# Editing a minibinder against an ester cyclase

The target was an ester cyclase from the PVC group, and the sequence may cover only one domain of it.

Target sequence: MSSANAAIARRWFEEVWNQRRTETIFELSAPAGLGATEFGPVADAQAFLDLVYLPFVTGFPDLRVDVEDVVSERDQAVVRWRAIGTHTGDVLGVPATGKRVSFRGVTWLGLRAGKLAQCWDSWNAHGLLQTLQGGPPAASVTLL

Starting binder: MDPELERAVKEMKGEHLKVMGRMSPKSREKIFEYGKAMSKYRKTGSEKDKKKVIKEAKKATKELKKDR

This is the structural model for those sequences.
């Protein structure tokens, strides 16, 4: 049985990224939580919405994120995920390319009182950029 | 929302989208400082904190334009 923290982690990915339920970002985030993203830190839930979420759903309007596994212990949960989307909007400073891509990553979550207090993303954002621009292939980013 | 605040934030977000994949360390720092200022303003609602957000958003915009 997954812990309560694993359930919260699964809920975040499903509701935010697959259902586009932006109120979940605020509902599940701790008040002064910090996120370490591939584009630098974000100071809170609003910054995540504005500087990560909206750019990605704009760039990949059909974005879906599959949670492949969740491991949790004490006040942490680690999510292994894979995203698929079609690059029909501008993102990462790259004009829309029409390319359909899959990319994978890991999100490490610290929880406090049932809320996401810290997030650390690790995924190959540079590899995604290179793939969109016709550059060398990356093992973690697949052109579909 | 205050028109000056709205304009400064909108401009910063527009520049961020343009250079998101190639932001310098300094731009990442300025974006983070903006985020902290905005978080505080949302809690206090004060004119002092609003002016800080506008200032930090404009600083971030200036740095982001260097990343173009």
């Amino acid at each position: 049985m997954s812990s309560a923290n694993a359930a919260i982690a699964r809920r975040w990915f499903e509701e935010v990224w697959n259902q586009r339920r932006t109120e979940t970002i605020f509902e599940l985030s701790a008040p002064a939580g910090l996120g370490a993203t591939e584009f630098g830190p974000v100071a809170d839930a609003q910054a995540f919405l504005d500087l990560v979420y909206l750019p990605f759903v704009t760039g990949f309007p059909d974005l879906r994120v599959d949670v492949e596994d969740v491991v949790s212990e004490r006040d942490q949960a680690v999510v292994r995920w894979r995203a698929i989307g079609t690059h029909t909007g501008d993102v990462l400073g790259v004009p829309a390319t029409g390319k359909r891509v899959s990319f994978r990553g890991v999100t490490w979550l610290g929880l406090r009182a049932g809320k996401l207090a810290q997030c650390w993303d690790s995924w190959n954002a540079h590899g995604l950029l290179q793939t969109l621009q016709g550059g060398p292939p990356a093992a973690s980013v697949t052109l579909l | 929302m205050d028109p000056e605040l709205e304009r400064a934030v909108k401009e910063m977000k527009g520049e961020h989208l343009k250079v998101m994949g190639r932001m310098s360390p300094k731009s990442r720092e300025k974006i983070f400082e903006y985020g902290k200022a905005m978080s505080k303003y949302r809690k206090t609602g004060s004119e002092k904190d609003k002016k800080k957000v506008i200032k930090e958003a404009k600083k971030a915009t200036k740095e982001l334009k260097k990343d173009r």

All structures and binding outcomes here were predicted by computer, and none was measured in an experiment.

## Trial 1: M23L/R42M

The starting design served as the first parent. Its M23, in the loop between helices 1 and 2, rested against target F39, while its R42, on helix 2, formed a salt bridge with target D44 and touched Q46. With M23L/R42M made, predicted binding was far poorer, and the pair was discarded.

The variant had no reliable pose from which to read contacts. Methionine cannot form a salt bridge, which may have mattered, but either edit could have been responsible.

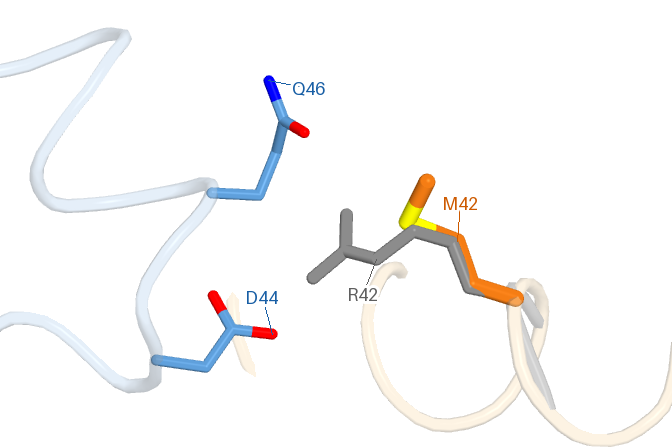
Binder R42M near target D44 and Q46, with the variant laid onto the parent's pose, the old side chain in gray, the new one in orange and target residues in blue. Each close-up shows one of several predicted models, with close polar atoms joined by dashes; the text goes by what most predictions agree on, which may be fewer bonds.

## Trial 2: F32D

Binder F32, on helix 2, lay against target L34 in a strand and P41, V42 and A43 in a loop. Computed against the parent, F32D was strongly negative for binding and was not kept.

No dependable placement emerged. Aspartate is short and charged, so it probably could neither cover this nonpolar patch nor make up for the water it would shed there.

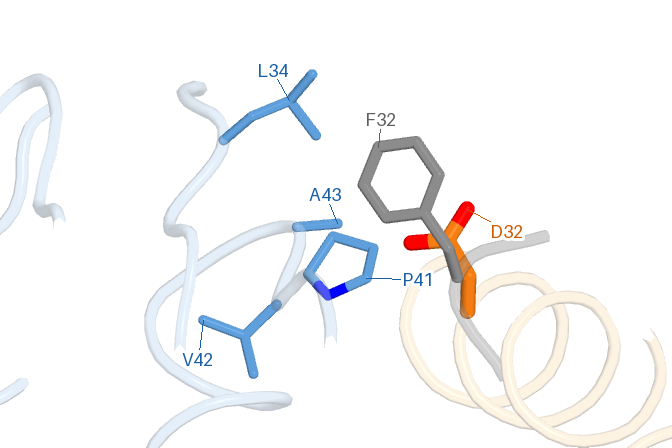
Binder F32D with target L34, P41, V42 and A43.

## Trial 3: F32K

F32K put lysine in place of the same ring that covered target L34 and P41 to A43. The variant was dropped, being predicted to bind far worse.

Its pose was also uncertain. With both charges faring badly, the likely problem was the loss of a broad hydrophobic surface, whatever the sign of the replacement.

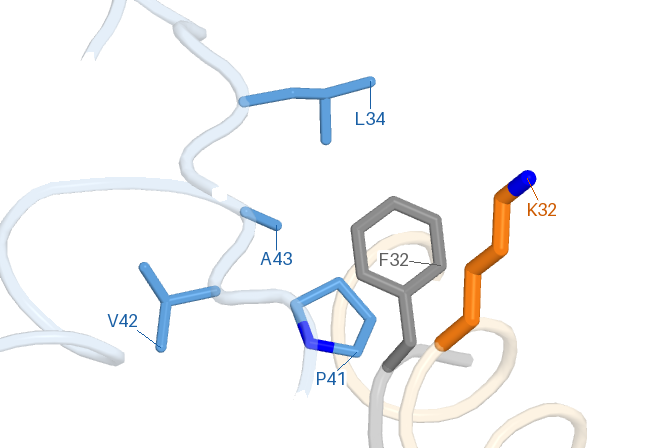
Binder F32K with target L34, P41, V42 and A43.

## Trial 4: R28Q

Binder R28, early in helix 2, leaned on target loop residues F39 and G40. Predicted affinity after R28Q was greatly improved, and this variant became the parent.

Glutamine touched the same residues, so the contacts did not explain the gain. Possibly a smaller, neutral side chain was easier to accommodate beside this loop.

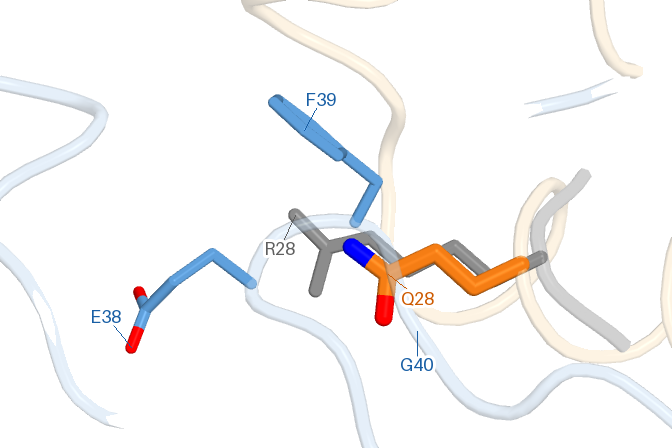
Binder R28Q with target E38, F39 and G40.

## Trial 5: L17Y

Binder L17, on helix 1, sat against target P55 and made a backbone-to-backbone hydrogen bond with G93. With L17Y in place, modelled binding was poorer, so leucine stayed.

Tyrosine preserved those contacts, reached target T58, and hydrogen-bonded to both T58 and the L54 backbone. Binder I31 also settled against target L51. None of this accounted for the decline, a reminder that extra contacts need not improve a prediction.

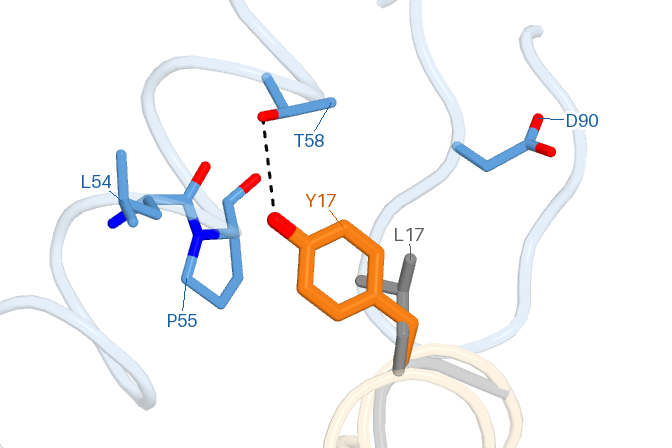
Binder L17Y with target L54, P55, T58 and D90.

## Trial 6: H16F/F32K

Binder H16, on helix 1, touched target L51, and binder F32 covered the patch around target P41. The computed effect of H16F/F32K on binding was strongly negative, and the parent stood.

The complex could not be modelled with confidence. F32K had done the same alone in trial 3, so this result said little about phenylalanine at position 16.

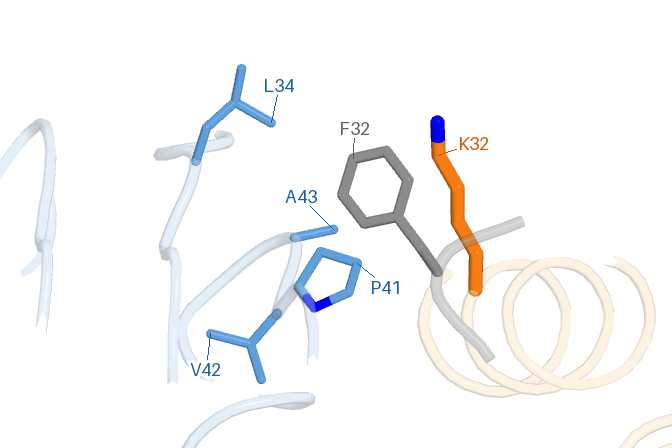
Binder F32K with target L34, P41, V42 and A43.

## Trial 7: M23L

This time M23L came alone, changing the binder loop residue that met target F39. The variant was predicted to bind far worse and was rejected.

Leucine still met F39, and binder I31 gained contact with target L51, but the distant salt bridge between binder R42 and target D44 disappeared. Branched leucine may have seated the binder differently from flexible methionine. This edit could have been enough to explain trial 1.

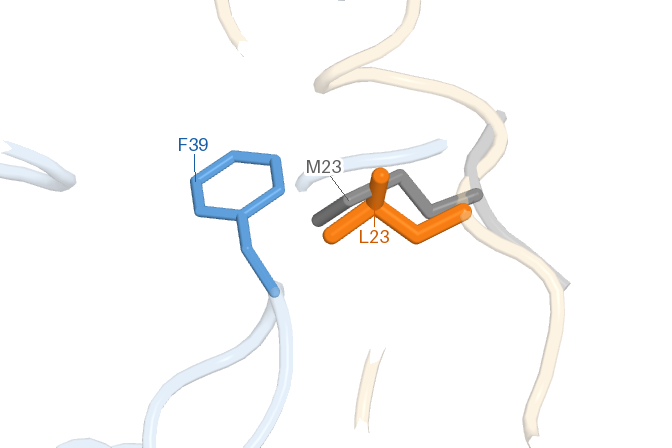
Binder M23L with target F39.

## Trial 8: I31V/G35Q

On binder helix 2, I31 only grazed target L51, and G35 only grazed target A43. Expected affinity after I31V/G35Q was improved, and both edits passed into the new parent.

V31 remained at the margin of L51. Q35 hydrogen-bonded to the backbone of target P41 and A43 and lay against A47 and L51. Elsewhere, binder L17 picked up target V91, while binder Q28 and F32 eased away from target F39 and V42, respectively. Glutamine plausibly filled space that glycine had left empty, although neither edit was tested alone.

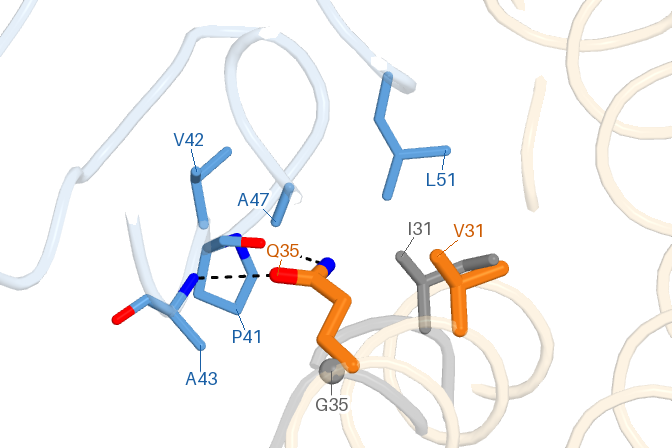
Binder I31V/G35Q with target P41, V42, A43, A47 and L51.

## Trial 9: R22E

Binder R22, in the loop, hydrogen-bonded to the backbone of target G93. Once R22E was made, binding was expected to be far poorer, and the edit was abandoned.

The pose shifted, with E22 bonding to target H126. Binder H16 gained contacts with target F39, and binder G21 with target E38. However, binder M20 left target P55 and F56, and binder M23 left F39. Glutamate cannot donate a hydrogen bond to a backbone carbonyl as arginine can, so the edit may have released a tether that held the methionines in place.

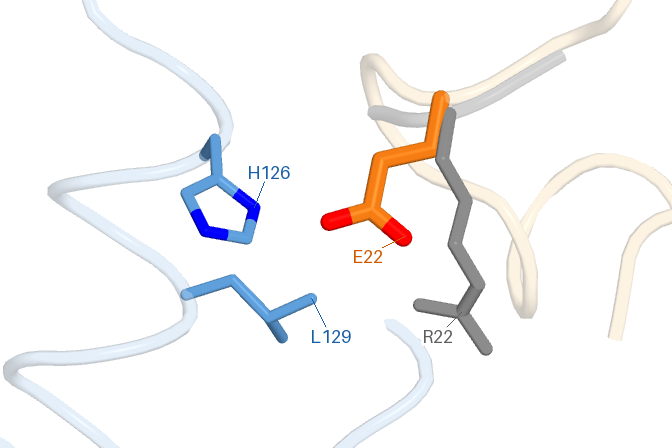
Binder R22E with target H126 and L129, the old binder laid onto the new pose.

## Trial 10: Q35N

Binder Q35 bonded to the backbone of target P41 and A43 and touched A47 and L51. Relative to the parent, Q35N was computed to be a large setback for binding, so glutamine remained.

Asparagine retained only the A47 contact, though binder Q28 returned to target F39. Asparagine carries the same amide on a chain one carbon shorter, which suggested that reach was crucial here.

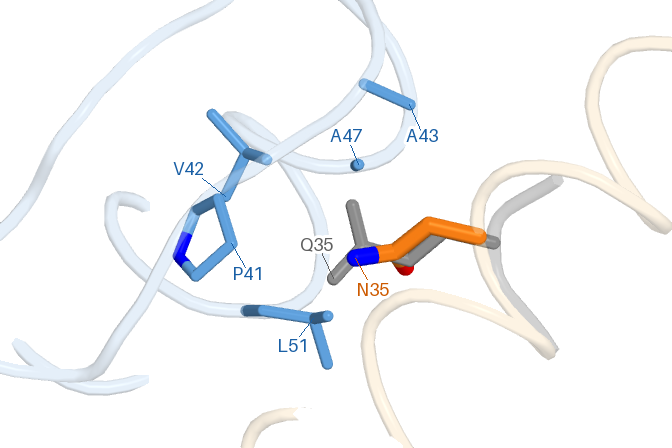
Binder Q35N with target P41, V42, A43, A47 and L51.

## Trial 11: L17M/Q35L

Binder L17 rested on target P55 and V91, while binder Q35 spanned from the target's P41 loop to L51. The L17M/Q35L variant was set aside, with far worse predicted binding.

No trustworthy pose was found. Leucine lacks the amide that bonded to the target backbone, an explanation consistent with trial 10, but L17M may also have contributed.

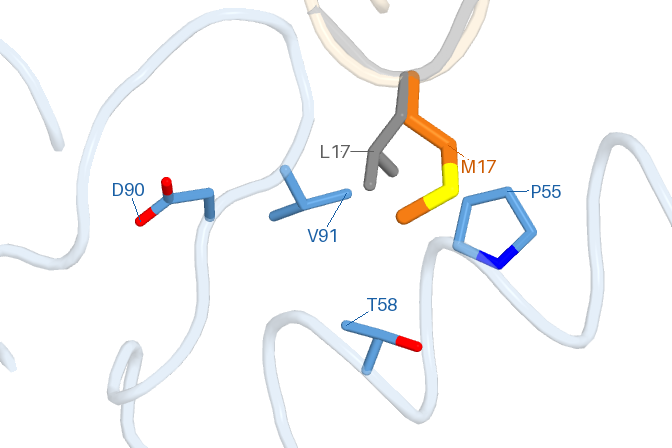
Binder L17M near target P55, T58, D90 and V91, with the variant laid onto the parent's pose.

## Trial 12: F32N

In this parent, binder F32 contacted target L34, P41 and A43. Modelled affinity after F32N was sharply reduced, and phenylalanine was retained.

Asparagine reached only P41. Binder Q35 pressed against target A43, but binder M23 lost target F39. Since a neutral replacement also fared badly, charge alone was unlikely to explain the earlier results at this position.

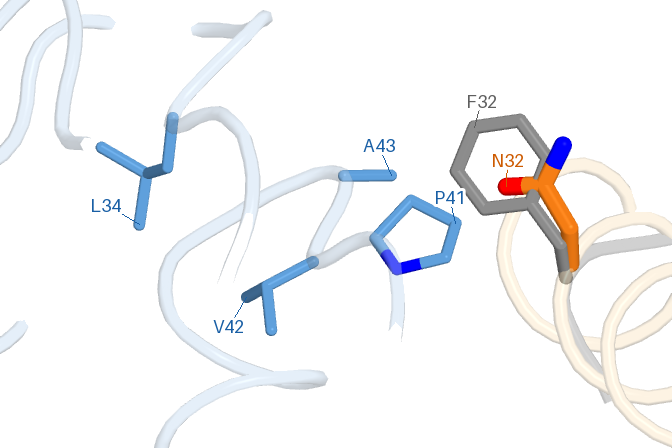
Binder F32N with target L34, P41, V42 and A43.

## Trial 13: M20F/Q28R

Binder M20, in the loop, nestled among target F39, P55, F56 and L92, while binder Q28 now just brushed target F39 and G40. With M20F/Q28R made, predicted binding was poorer, and neither edit went forward.

F20 kept methionine's partners, R28 lay against F39, and binder R22 gained packing against target G93. Restoring arginine undid the favorable edit of trial 4 and might explain the decline by itself, leaving the effect of M20F unresolved.

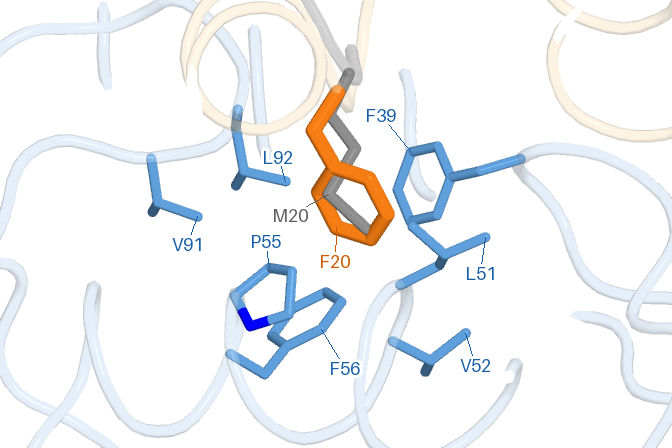
Binder M20F with target F39, L51, V52, P55, F56, V91 and L92.

## Trial 14: H16Y

Binder H16 lay against L51 on a target helix. Compared with the parent, H16Y was computed to be positive for binding, and it was adopted as the new parent.

Tyrosine kept that packing and added a hydrogen bond to the L51 backbone, although binder L17 lost target V91. The longer side chain probably helped by pairing a ring suited to leucine with a hydroxyl that could reach the main chain.

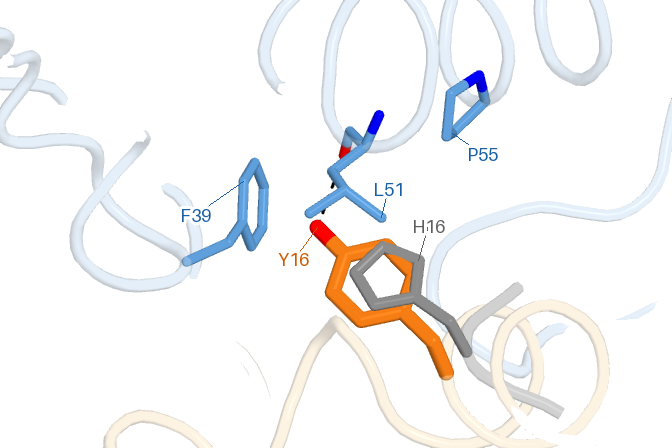
Binder H16Y with target F39, L51 and P55.

## Trial 15: L17A/F32I

Binder L17 touched target P55 and bonded through its backbone to G93, and binder F32 covered target L34, P41 and A43. The L17A/F32I variant was predicted to bind far worse and went no further.

A17 kept the backbone bond, which needs no side chain, but lost P55. I32 touched only P41. Binder Q35 gained packing on target A43, while binder M20, M23 and Q28 lost target F56, F39 and G40, respectively. The changes around position 32 resembled those of F32N, hinting that hydrophobicity without the ring's breadth was insufficient, though L17A clouded that inference.

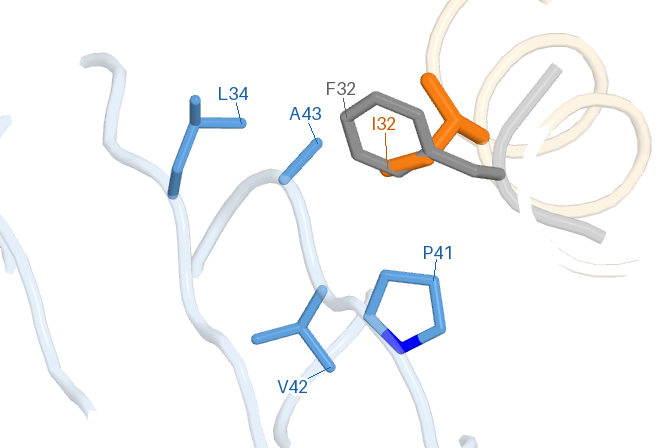
Binder F32I with target L34, P41, V42 and A43.

## Trial 16: R42Y

Binder R42 paired with target D44 and leaned on Q46. Predicted affinity after R42Y was reduced, so arginine was kept.

Tyrosine still touched Q46 but could not form the salt bridge, and binder M20 slipped from target F56. The positive charge was probably arginine's main contribution.

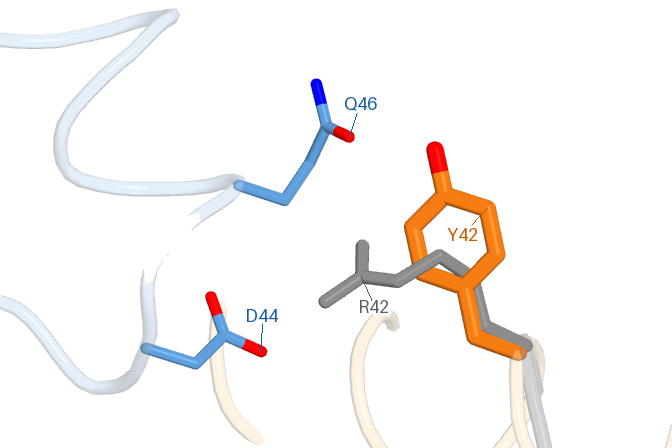
Binder R42Y with target D44 and Q46.

## Trial 17: K18R

Binder K18, on helix 1, only skimmed target L92 and G93. With K18R made, binding was expected to be comparable, and the parent was left unchanged.

Arginine skimmed G93 alone. Exchanging one long, positive side chain for another at the rim of the interface apparently mattered little.

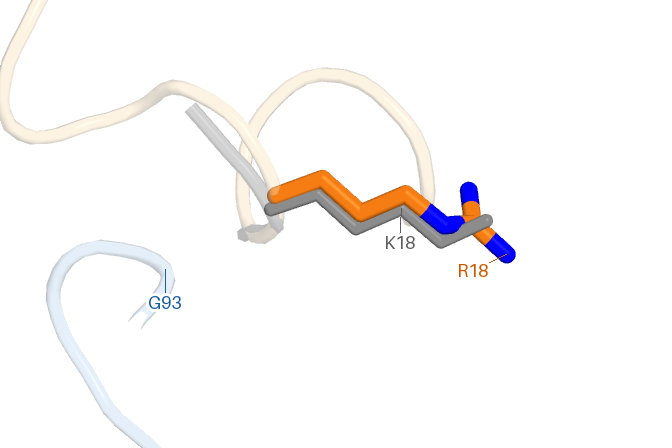
Binder K18R with target G93.

## Trial 18: V31R

Binder V31 made only glancing contact with target L51. Against the parent, V31R came out strongly negative for computed binding and was discarded.

Arginine packed against L51 and hydrogen-bonded to the backbone of target F39 and P41, so the contacts gave no explanation. One possibility was that confining a large, charged group near nonpolar residues cost more than those bonds returned.

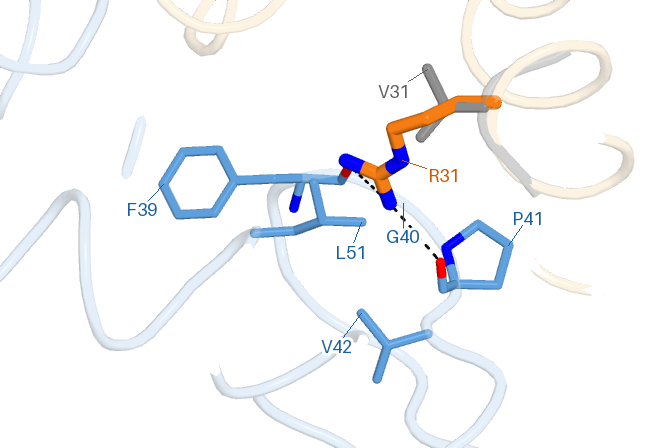
Binder V31R with target F39, G40, P41, V42 and L51.

## Trial 19: F32K/S39Y

Binder F32 lay over target L34, P41 and A43, and binder S39, farther along helix 2, hydrogen-bonded to target D44. The F32K/S39Y variant was dropped because its predicted binding was far worse.

K32 touched only P41. Y39 traded serine's hydrogen bond for one to the backbone of target P31 and packed against P31 and D44. Binder Q35 gained packing on target A43, but binder M20 and M23 lost target F56 and F39, respectively. Given the earlier effect of F32K alone, S39Y could not be judged separately.

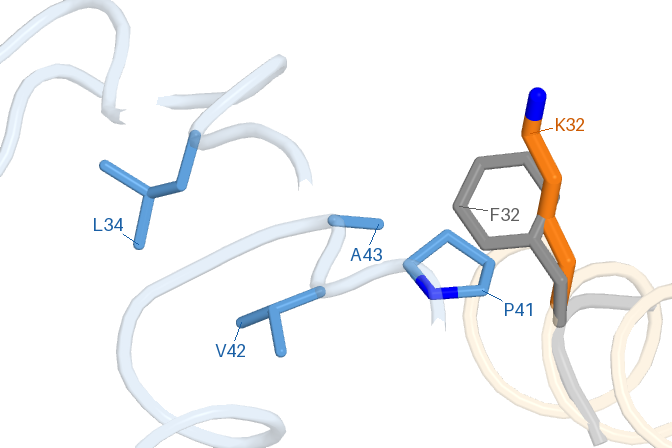
Binder F32K with target L34, P41, V42 and A43.

## What this target wants from a binder

The best design, from trial 14, carried H16Y/R28Q/I31V/G35Q. It had a confidently modelled interface and was predicted to bind far better than the start.

Final binder: MDPELERAVKEMKGEYLKVMGRMSPKSQEKVFEYQKAMSKYRKTGSEKDKKKVIKEAKKATKELKKDR

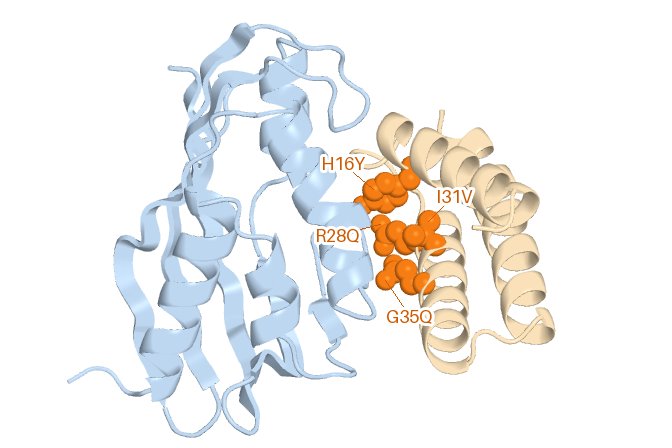
The whole final complex, with the target in pale blue, the binder in pale orange and the side chains that differ from the start as orange spheres.

The predictions favored hydrophobic side chains of particular shapes. Binder F32 covered target L34, P41 and A43, and every variant lacking that ring fared far worse. Binder M23 suited target F39 much better than leucine did. Binder M20 sat among target F39, P55, F56 and L92, though it was never changed alone, and binder L17 was preferred to tyrosine beside target P55.

They also favored polar groups able to reach the target's backbone: binder Y16 at target L51, binder Q35 at target P41 and A43, and binder R22, which had bonded to target G93 before trial 9. Neutral glutamine was preferred to arginine at binder position 28, beside target F39 and G40, and small valine to arginine at position 31. Target D44 appeared to want the positive charge of binder R42. The hydrogen bond from binder S39 to D44 and the salt bridge from binder K13 to target D50 persisted in the final design but were never tested in isolation.

The predictions argued against giving up the ring at binder position 32, shortening Q35, reversing the charge at 22, or removing it at 42. They also warned against choosing an edit for its added contacts alone, since L17Y and V31R both made new hydrogen bonds while predicted binding fell.